# Reading a nanobody interface around one helix lysine

A single lysine gives this site its character. It sits on a helix of the target, and side chains from all three binding loops of the nanobody converge on it. Its long greasy stem can be packed against, while its positive tip looks for a polar or negative partner. Much of what follows asks how best to serve both halves.

The target is a putative addiction module toxin from Protochlamydia, possibly one domain of a longer protein. The binder is a nanobody. Every pose, contact and outcome here is computed from predicted structures and judged at the interface, not measured, so whether any of these designs really binds is unknown.

Target sequence: MKRYKLKFDCDLKKILSKIPKYDGVLLRKRMTLLEEDPRPNGALKLKGQDNSYRIRCGKYRIIYEIKDNELIVLIIDVDSRKDVYKGL

Starting nanobody sequence: QVQLVESGGGLVQPGGSLRLSCVDSRSIIGLSFLNWYRQAPGKERELVAALITDSDTFYADSVKGRFTISRDNAKNTVYLQMRDLKPEDTAVYYCNLEYRRTGRPTPWGQGTQVTVSS

Predicted complex (target, then binder):
Amino acid sequence: MKRYKLKFDCDLKKILSKIPKYDGVLLRKRMTLLEEDPRPNGALKLKGQDNSYRIRCGKYRIIYEIKDNELIVLIIDVDSRKDVYKGL
Amino acid sequence: QVQLVESGGGLVQPGGSLRLSCVDSRSIIGLSFLNWYRQAPGKERELVAALITDSDTFYADSVKGRFTISRDNAKNTVYLQMRDLKPEDTAVYYCNLEYRRTGRPTPWGQGTQVTVSS
């Protein structure tokens, strides 16, 4: 079984300070699961060549890159979901 | 069928300590995220502590530095160590587990009453 390591290319502490504490806990739990399965059901591969993905967590999206050779999941950003009239 | 039994509550003076226990009848704590909630009269149930991984814990601001969540896999038990208790901590305390694979929570138990009164 391959196990990936989380790394962050974002200021997670600052992001989490701006949202309800419970939502922050849900996000951290979701990120932990990516270490065991970086391509879970519901992950959407983003266009481009950087092997980036997006996954939903409640009303948020986690944007991340999978570096398979290094076994790293790099968290790029967390933002609010906007479902209306948006593709991707 | 999973049943969670909370215990260890009681009446305590401000500044006192209690350790709550939650016994898991199906030995699922190793497969789960571990949570403690509380509910004061007339208020919504709130998350007070979570064990996300052995090195990643959450505590509500109101209890940070005073409460410690832990587990003993051999005893199928989740703990909440509460120190420096305050009247504002008065509530029924519940443990709740979430299966890591599905995100589904266990059913709520009856909880254990903690009363902090001078």

The lysine is the target's Lys29. Its helical neighbors include Lys21, Tyr22, Val25, Leu26, Arg28, Arg30, Thr32, Leu33 and Glu36. All mutations below are in the binder, and all the contacts described are with target residues. Each trial changes the incumbent, the best design so far.

## The second loop and its neighbors

**Trial 1**

Q: Two mutations come together: Ile52 to Ser in the second loop and Arg100 to Phe in the third. Ile52 packs on Arg28 and Lys29; Arg100 packs on Leu33 and forms a salt bridge with Glu36. What happens?

A: The pair is expected to hurt badly, and the incumbent stays. The model finds no pose it trusts, so the new contacts can't be read. One likely factor is that Ser is too small and polar to replace Ile52's greasy bulk, though Phe100 may contribute.

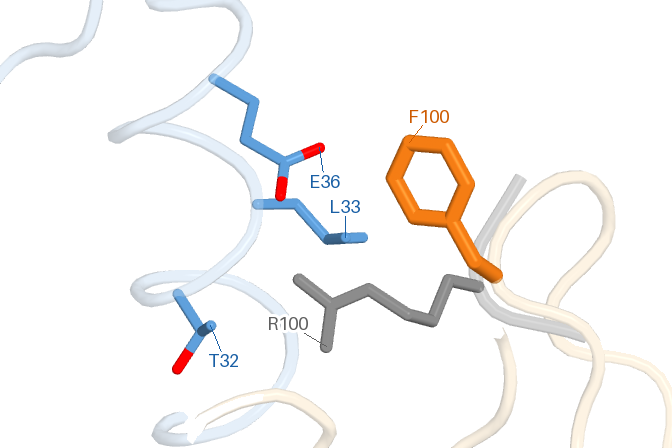
Arg100 to Phe near the target's Thr32, Leu33 and Glu36, laid onto the earlier design's pose, with the old side chain gray, the new one orange and the target's residues blue. Dashes in these pictures mark polar contacts in a single prediction; only those that persist from model to model count as bonds in the text.

**Trial 2**

Q: Now Thr57 becomes Ser, Glu98 becomes Gln and Arg100 becomes Gly. Thr57 only grazes Arg28, Glu98 forms a salt bridge with Lys29, and Arg100 holds Leu33 and Glu36 as before. Can the interface absorb all three?

A: It is expected to suffer badly, so the incumbent is unchanged. Again the variant has no trustworthy pose. The contacts don't show which of the three mutations matters most.

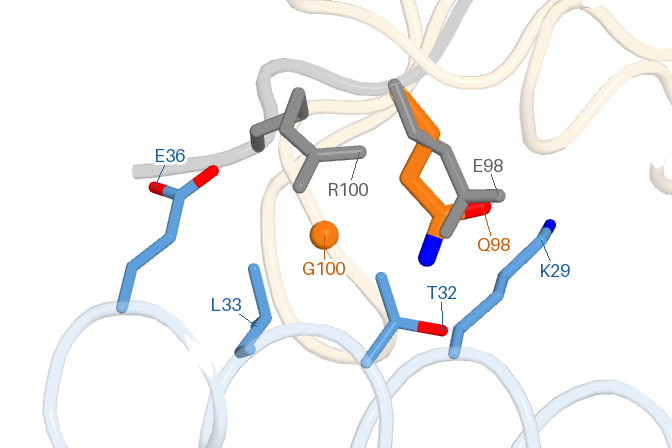
Arg100 to Gly and Glu98 to Gln near the target's Lys29, Thr32, Leu33 and Glu36, laid onto the earlier design's pose.

**Trial 3**

Q: Phe33 to Tyr, in the first loop, is paired with Thr57 to Asp. Phe33 packs on Lys29 and Leu33, while Thr57 makes slight contact with Arg28. Does a hydroxyl on the ring, plus a new acid near an arginine, improve matters?

A: Together they are expected to hurt, though less severely than the earlier combinations, and the incumbent holds. No reliable contacts emerge for either new residue. Perhaps the polar hydroxyl sits poorly beside greasy Leu33, but Asp57 can't be ruled out as the cause.

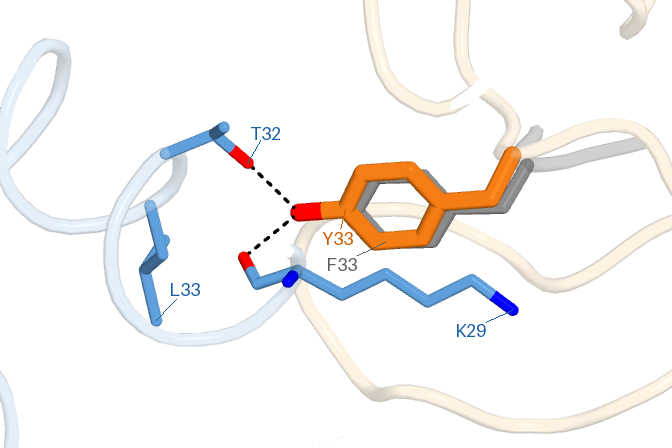
Phe33 to Tyr near the target's Lys29, Thr32 and Leu33.

**Trial 4**

Q: Ile52 becomes Glu and Phe58 becomes Tyr, both in the second loop. Ile52 packs on Arg28 and Lys29, two positively charged residues, and Phe58 packs on Lys21 and Val25. Would a negative charge at 52 pay off?

A: This pair is expected to hurt badly; the incumbent remains. The predicted pose is too uncertain to show any new salt bridge. A plausible reading is that position 52 works through greasy packing, which a charged Glu gives up.

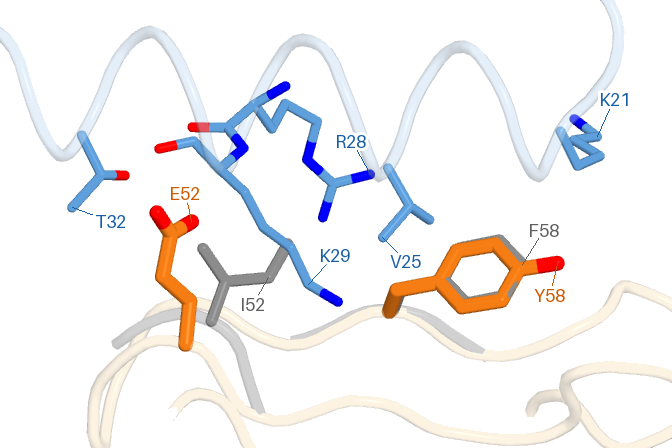
Ile52 to Glu and Phe58 to Tyr near the target's Lys21, Val25, Arg28, Lys29 and Thr32, laid onto the earlier design's pose.

**Trial 5**

Q: What if Phe58 becomes Asp while Glu98 becomes Trp? Phe58 packs on Lys21 and Val25, and Glu98 pairs with Lys29.

A: A large loss is expected, and the incumbent carries on. Neither replacement has a dependable placement. Asp is probably too small and polar to cover Val25 as Phe does, but the effect of Trp98 isn't separated from it.

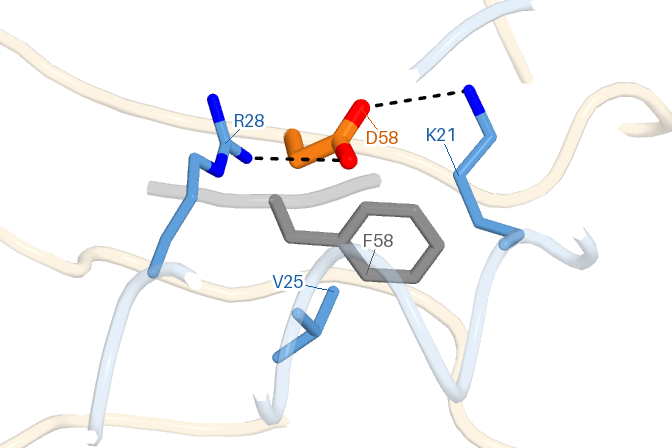
Phe58 to Asp near the target's Lys21, Val25 and Arg28.

**Trial 6**

Q: Thr57 to Asn comes with Arg100 to Pro. Thr57 brushes Arg28; Arg100 packs on Leu33 and forms the salt bridge with Glu36. How much does losing that arginine cost?

A: The combination is expected to make little difference either way, so the incumbent stays. Asn57 still brushes Arg28, while Pro100 touches Leu33 only lightly and no longer pairs with Glu36. Elsewhere, Phe33 gains packing on Thr32 and Asp56 on Arg28, which may offset the loss.

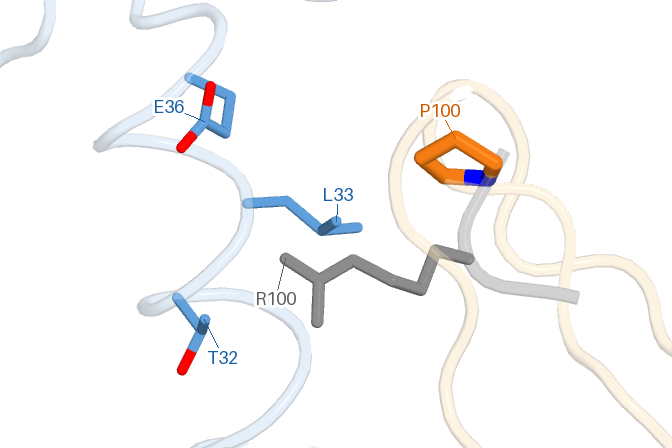
Arg100 to Pro near the target's Thr32, Leu33 and Glu36.

## The first and third loops around Lys29

**Trial 7**

Q: Phe33 becomes Leu and Asn35 becomes Phe, both in the first loop. Phe33 packs on Lys29 and Leu33, and Asn35 hydrogen-bonds to Lys29. Can the aromatic ring simply move two positions along?

A: The exchange is expected to hurt badly, leaving the incumbent in place. The new contacts can't be read with confidence. Phe35 has no polar group to offer Lys29, a likely weakness, though the loss of the ring at 33 could matter as well.

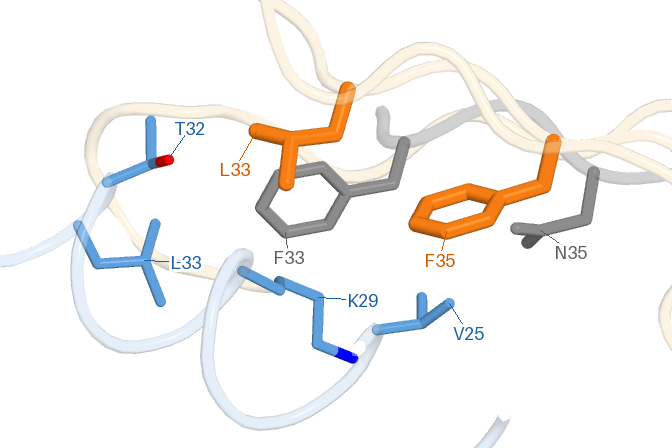
Phe33 to Leu and Asn35 to Phe near the target's Val25, Lys29, Thr32 and Leu33.

**Trial 8**

Q: Three mutations arrive at once: Asn35 to Glu, Ile52 to Ser and Thr53 to Ser. Asn35 hydrogen-bonds to Lys29, Ile52 packs on Arg28 and Lys29, and Thr53 lightly touches Thr32. Does an acid facing the lysine carry the set?

A: No; the set is expected to hurt badly, and the incumbent is kept. The model can't place the new side chains reliably. Losing Ile52's greasy bulk is again a plausible contributor, but the trial doesn't isolate it.

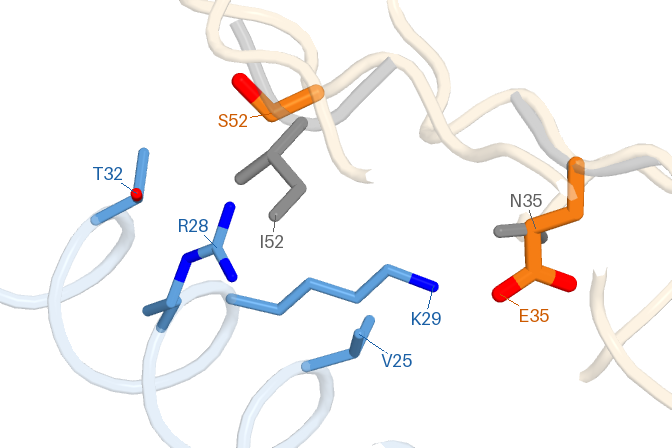
Ile52 to Ser and Asn35 to Glu near the target's Val25, Arg28, Lys29 and Thr32, laid onto the earlier design's pose.

**Trial 9**

Q: In the third loop, Glu98 becomes Thr and Gly103 becomes Leu. Glu98 has its salt bridge with Lys29, while Gly103 has no steady contact with the target. Is it wise to give up the charge?

A: The pair is expected to help, and it becomes the incumbent. Thr98 hydrogen-bonds to Lys29 and packs on it, while Leu103 packs on Leu26, Arg30 and Leu33. The added greasy surface at 103 probably contributes, although the two mutations aren't tested apart.

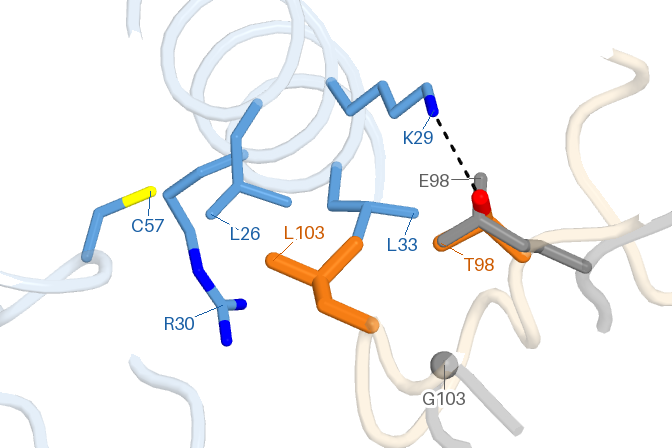
Gly103 to Leu and Glu98 to Thr near the target's Leu26, Lys29, Arg30, Leu33 and Cys57.

**Trial 10**

Q: Leu31 becomes Ser, Asn35 becomes Asp and Asp56 becomes Glu. Leu31 has no steady target contact, Asn35 hydrogen-bonds to Lys29, and Asp56 forms a salt bridge with Arg28. What do these polar changes do?

A: They are expected to help, and the new design replaces the incumbent. Asp35 now forms a salt bridge with Lys29, and Glu56 keeps the one with Arg28. Ser31 still makes no steady contact, and the hydrogen bond from Thr57's backbone to Arg28 disappears. The added negative charge opposite Lys29 is a reasonable explanation, but credit belongs to the set.

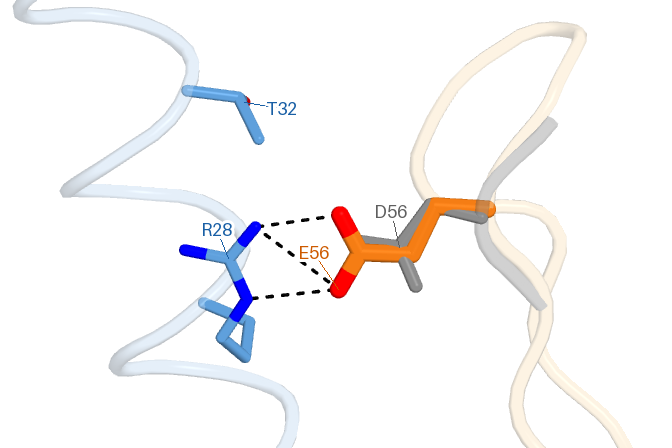
Asp56 to Glu near the target's Arg28 and Thr32.

**Trial 11**

Q: Phe33 to Met is joined by Glu56 to Phe. Phe33 packs on Lys29 and Leu33; Glu56 pairs with Arg28. Would two greasy side chains serve here?

A: They are expected to hurt badly, so the incumbent stands. No firm contacts can be assigned to either. Phe56 can't supply the negative charge that Arg28 loses, which is one likely problem.

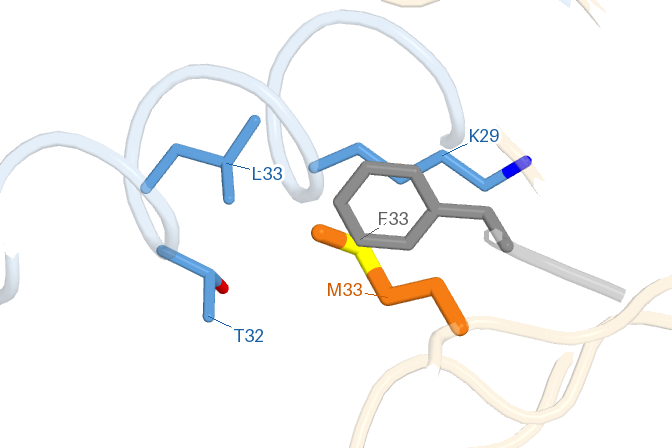
Phe33 to Met near the target's Lys29, Thr32 and Leu33.

## Charge and greasy contact along the helix

**Trial 12**

Q: Glu56 becomes Pro and Leu103 becomes Arg. Glu56 has the salt bridge with Arg28, and Leu103 packs on Leu26, Arg30 and Leu33. Can position 103 accept a long, charged side chain?

A: A severe loss is expected, and the incumbent doesn't change. The pose is too doubtful to read. Arg103 brings charge to a spot where Leu packs against two leucines, a probable mismatch, while Pro56 also removes a charge partner.

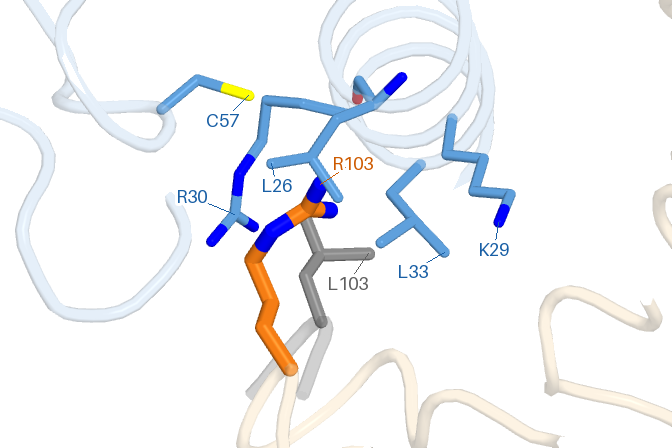
Leu103 to Arg near the target's Leu26, Lys29, Arg30, Leu33 and Cys57, laid onto the earlier design's pose.

**Trial 13**

Q: Three conservative mutations meet: Asp35 to Asn, Thr98 to Ser and Leu103 to Met. Asp35 forms a salt bridge with Lys29, Thr98 hydrogen-bonds to and packs on the same lysine, and Leu103 packs on Leu26, Arg30 and Leu33. Are such gentle swaps safe?

A: They are expected to hurt badly, so the incumbent is retained. This time the contacts are visible: Asn35 keeps only a hydrogen bond to Lys29, Ser98 touches that lysine faintly, and Met103 still packs on the same three residues. Weaker engagement of Lys29 fits the result, without settling which mutation is responsible.

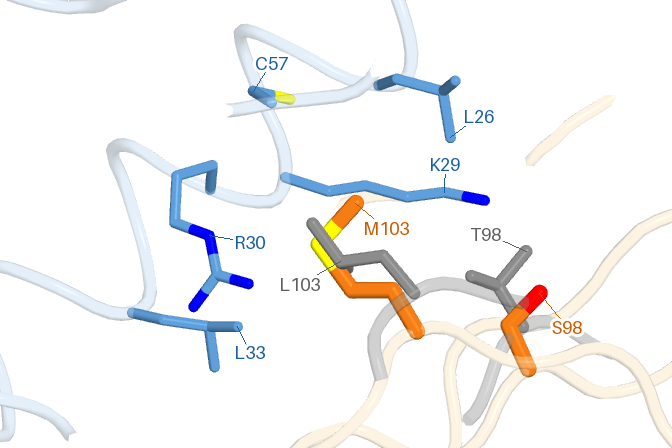
Leu103 to Met and Thr98 to Ser near the target's Leu26, Lys29, Arg30, Leu33 and Cys57.

**Trial 14**

Q: Asp35 becomes Glu, keeping its charge but growing longer, and Glu56 becomes Pro. Asp35 pairs with Lys29 and Glu56 with Arg28. Is charge alone enough at 35?

A: The two are expected to hurt badly, and the incumbent survives. Neither new residue is placed with confidence. Pro56 has no charge for Arg28, a likely cost; the extra length of Glu35 may be another.

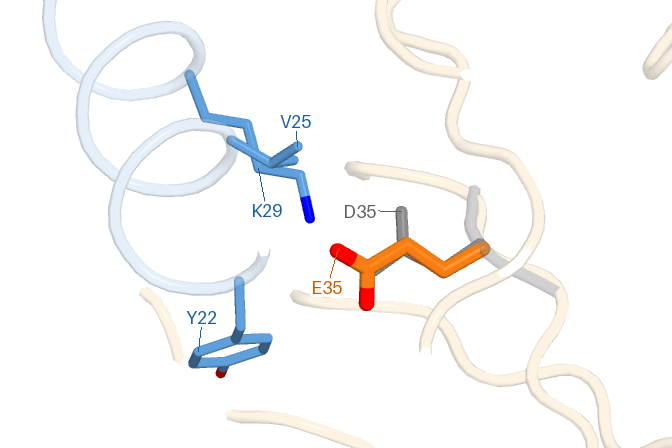
Asp35 to Glu near the target's Tyr22, Val25 and Lys29, laid onto the earlier design's pose.

**Trial 15**

Q: Arg101 becomes Ser and Leu103 becomes Asp. Arg101 makes only marginal contact with Arg30, while Leu103 packs on Leu26, Arg30 and Leu33. Might an acid near Arg30 be welcome?

A: Not in this pairing, which is expected to hurt badly; the incumbent stays. No trustworthy contacts appear. Asp103 is small and charged, so it probably can't replace Leu's greasy packing.

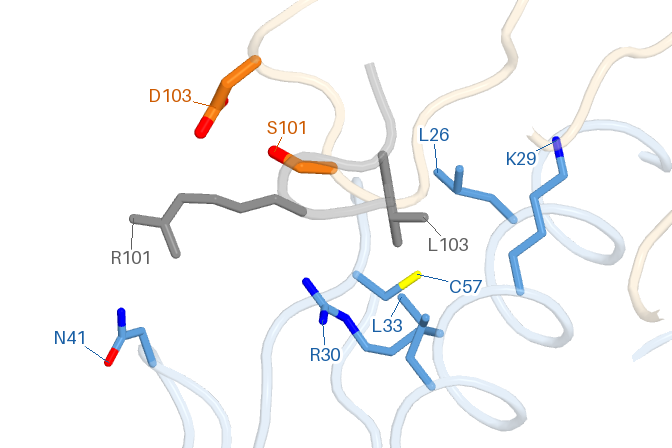
Leu103 to Asp and Arg101 to Ser near the target's Leu26, Lys29, Arg30, Leu33, Asn41 and Cys57, laid onto the earlier design's pose.

**Trial 16**

Q: Arg101 becomes Asp and Thr106 becomes Ser. Arg101 grazes Arg30, and Thr106 has no steady target contact. Can changes at the margin matter?

A: They are expected to help, and this design becomes the incumbent. Asp101 still only grazes Arg30, and Ser106 remains out of steady contact. Replacing a positive charge near Arg30 with a negative one may ease repulsion, but the contacts hardly change and don't prove it.

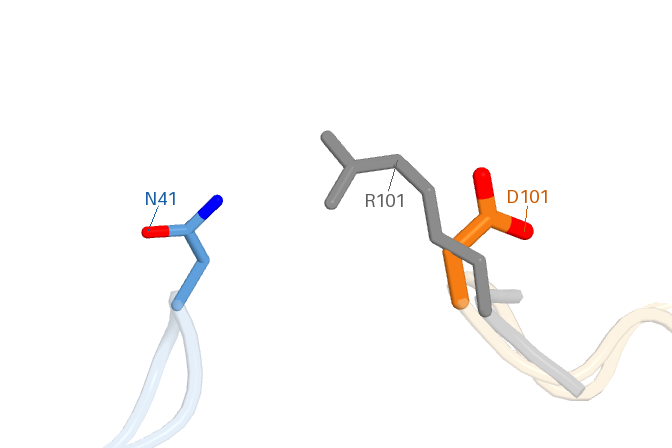
Arg101 to Asp near the target's Asn41.

## The second loop beside Val25 and Thr32

**Trial 17**

Q: Thr53 becomes Val and Phe58 becomes Tyr. Thr53 now packs on Thr32, and Phe58 packs on Lys21 and Val25. Does this incumbent accept the tyrosine?

A: The pair is expected to hurt, and the incumbent is unchanged. Val53 still packs on Thr32, whereas Tyr58 keeps Val25 but loses Lys21. That lost packing is a possible reason, though Val53 isn't cleared.

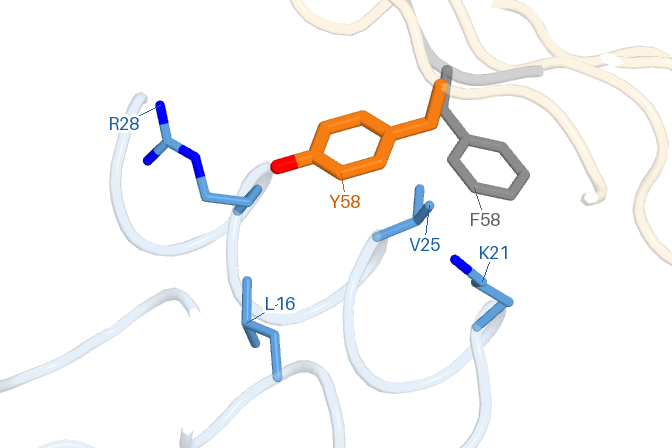
Phe58 to Tyr near the target's Leu16, Lys21, Val25 and Arg28.

**Trial 18**

Q: Thr53 becomes Tyr and Glu56 becomes His. Thr53 packs on Thr32, and Glu56 forms the salt bridge with Arg28. Could larger, ring-bearing side chains reach further?

A: They are expected to hurt, so the incumbent stays. Tyr53 and His56 each make only slight contact, with Thr32 and Arg28 respectively, although Ala50 gains packing on Val25. His lacks Glu's negative charge, a likely handicap opposite Arg28.

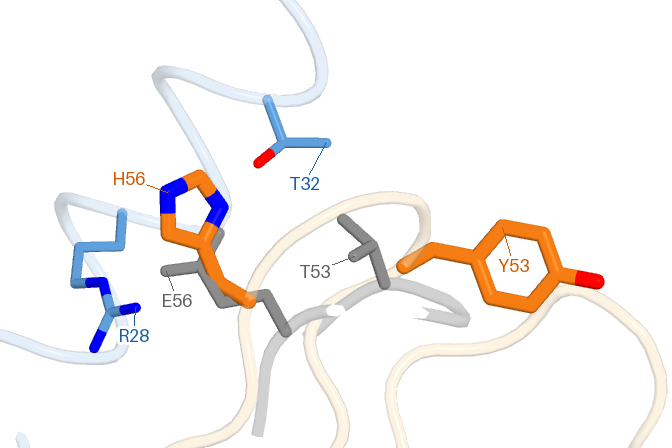
Thr53 to Tyr and Glu56 to His near the target's Arg28 and Thr32.

## What this target wants from a binder

The overall best is the design from trial 16. It is predicted to be far better than the start, with moderate confidence in its interface.

Final nanobody sequence: QVQLVESGGGLVQPGGSLRLSCVDSRSIIGSSFLDWYRQAPGKERELVAALITDSETFYADSVKGRFTISRDNAKNTVYLQMRDLKPEDTAVYYCNLTYRDTLRPSPWGQGTQVTVSS

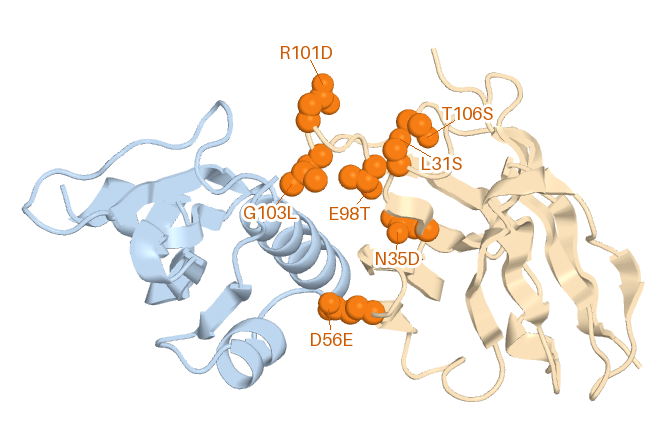
The whole final complex, with the target pale blue, the binder pale orange and the side chains that differ from the start shown as orange spheres.

The predictions favor serving both halves of Lys29. Phe33 and Ile52 pack on it, Asp35 gives it a negative partner, and Thr98 adds a hydrogen bond and packing. At 35, a short acid looks best, since Glu and Phe appear only in losing combinations. At 33, Tyr, Leu and Met all fare worse in company, so Phe is the safer choice.

Arg28 calls for an acid at 56: Asp and Glu both form the salt bridge, while every trial with Pro, Phe or His there loses. Val25 favors a greasy side chain at 58, where Phe outlasts Tyr and Asp. Ile52 should stay greasy too, as Ser and Glu both accompany large losses. Thr53 is best left alone.

Leu103 suits the patch formed by Leu26, Arg30 and Leu33; charged replacements there are best avoided, and even Met appears in a losing set. Asp101 is promising near Arg30, but its benefit isn't separated from Ser106. Arg100 remains an open question: it reaches Leu33 and Glu36, yet Pro there, alongside Asn57, comes out about even.

Because nearly all these mutations were tried in combination, treat each lesson as a lead to test alone.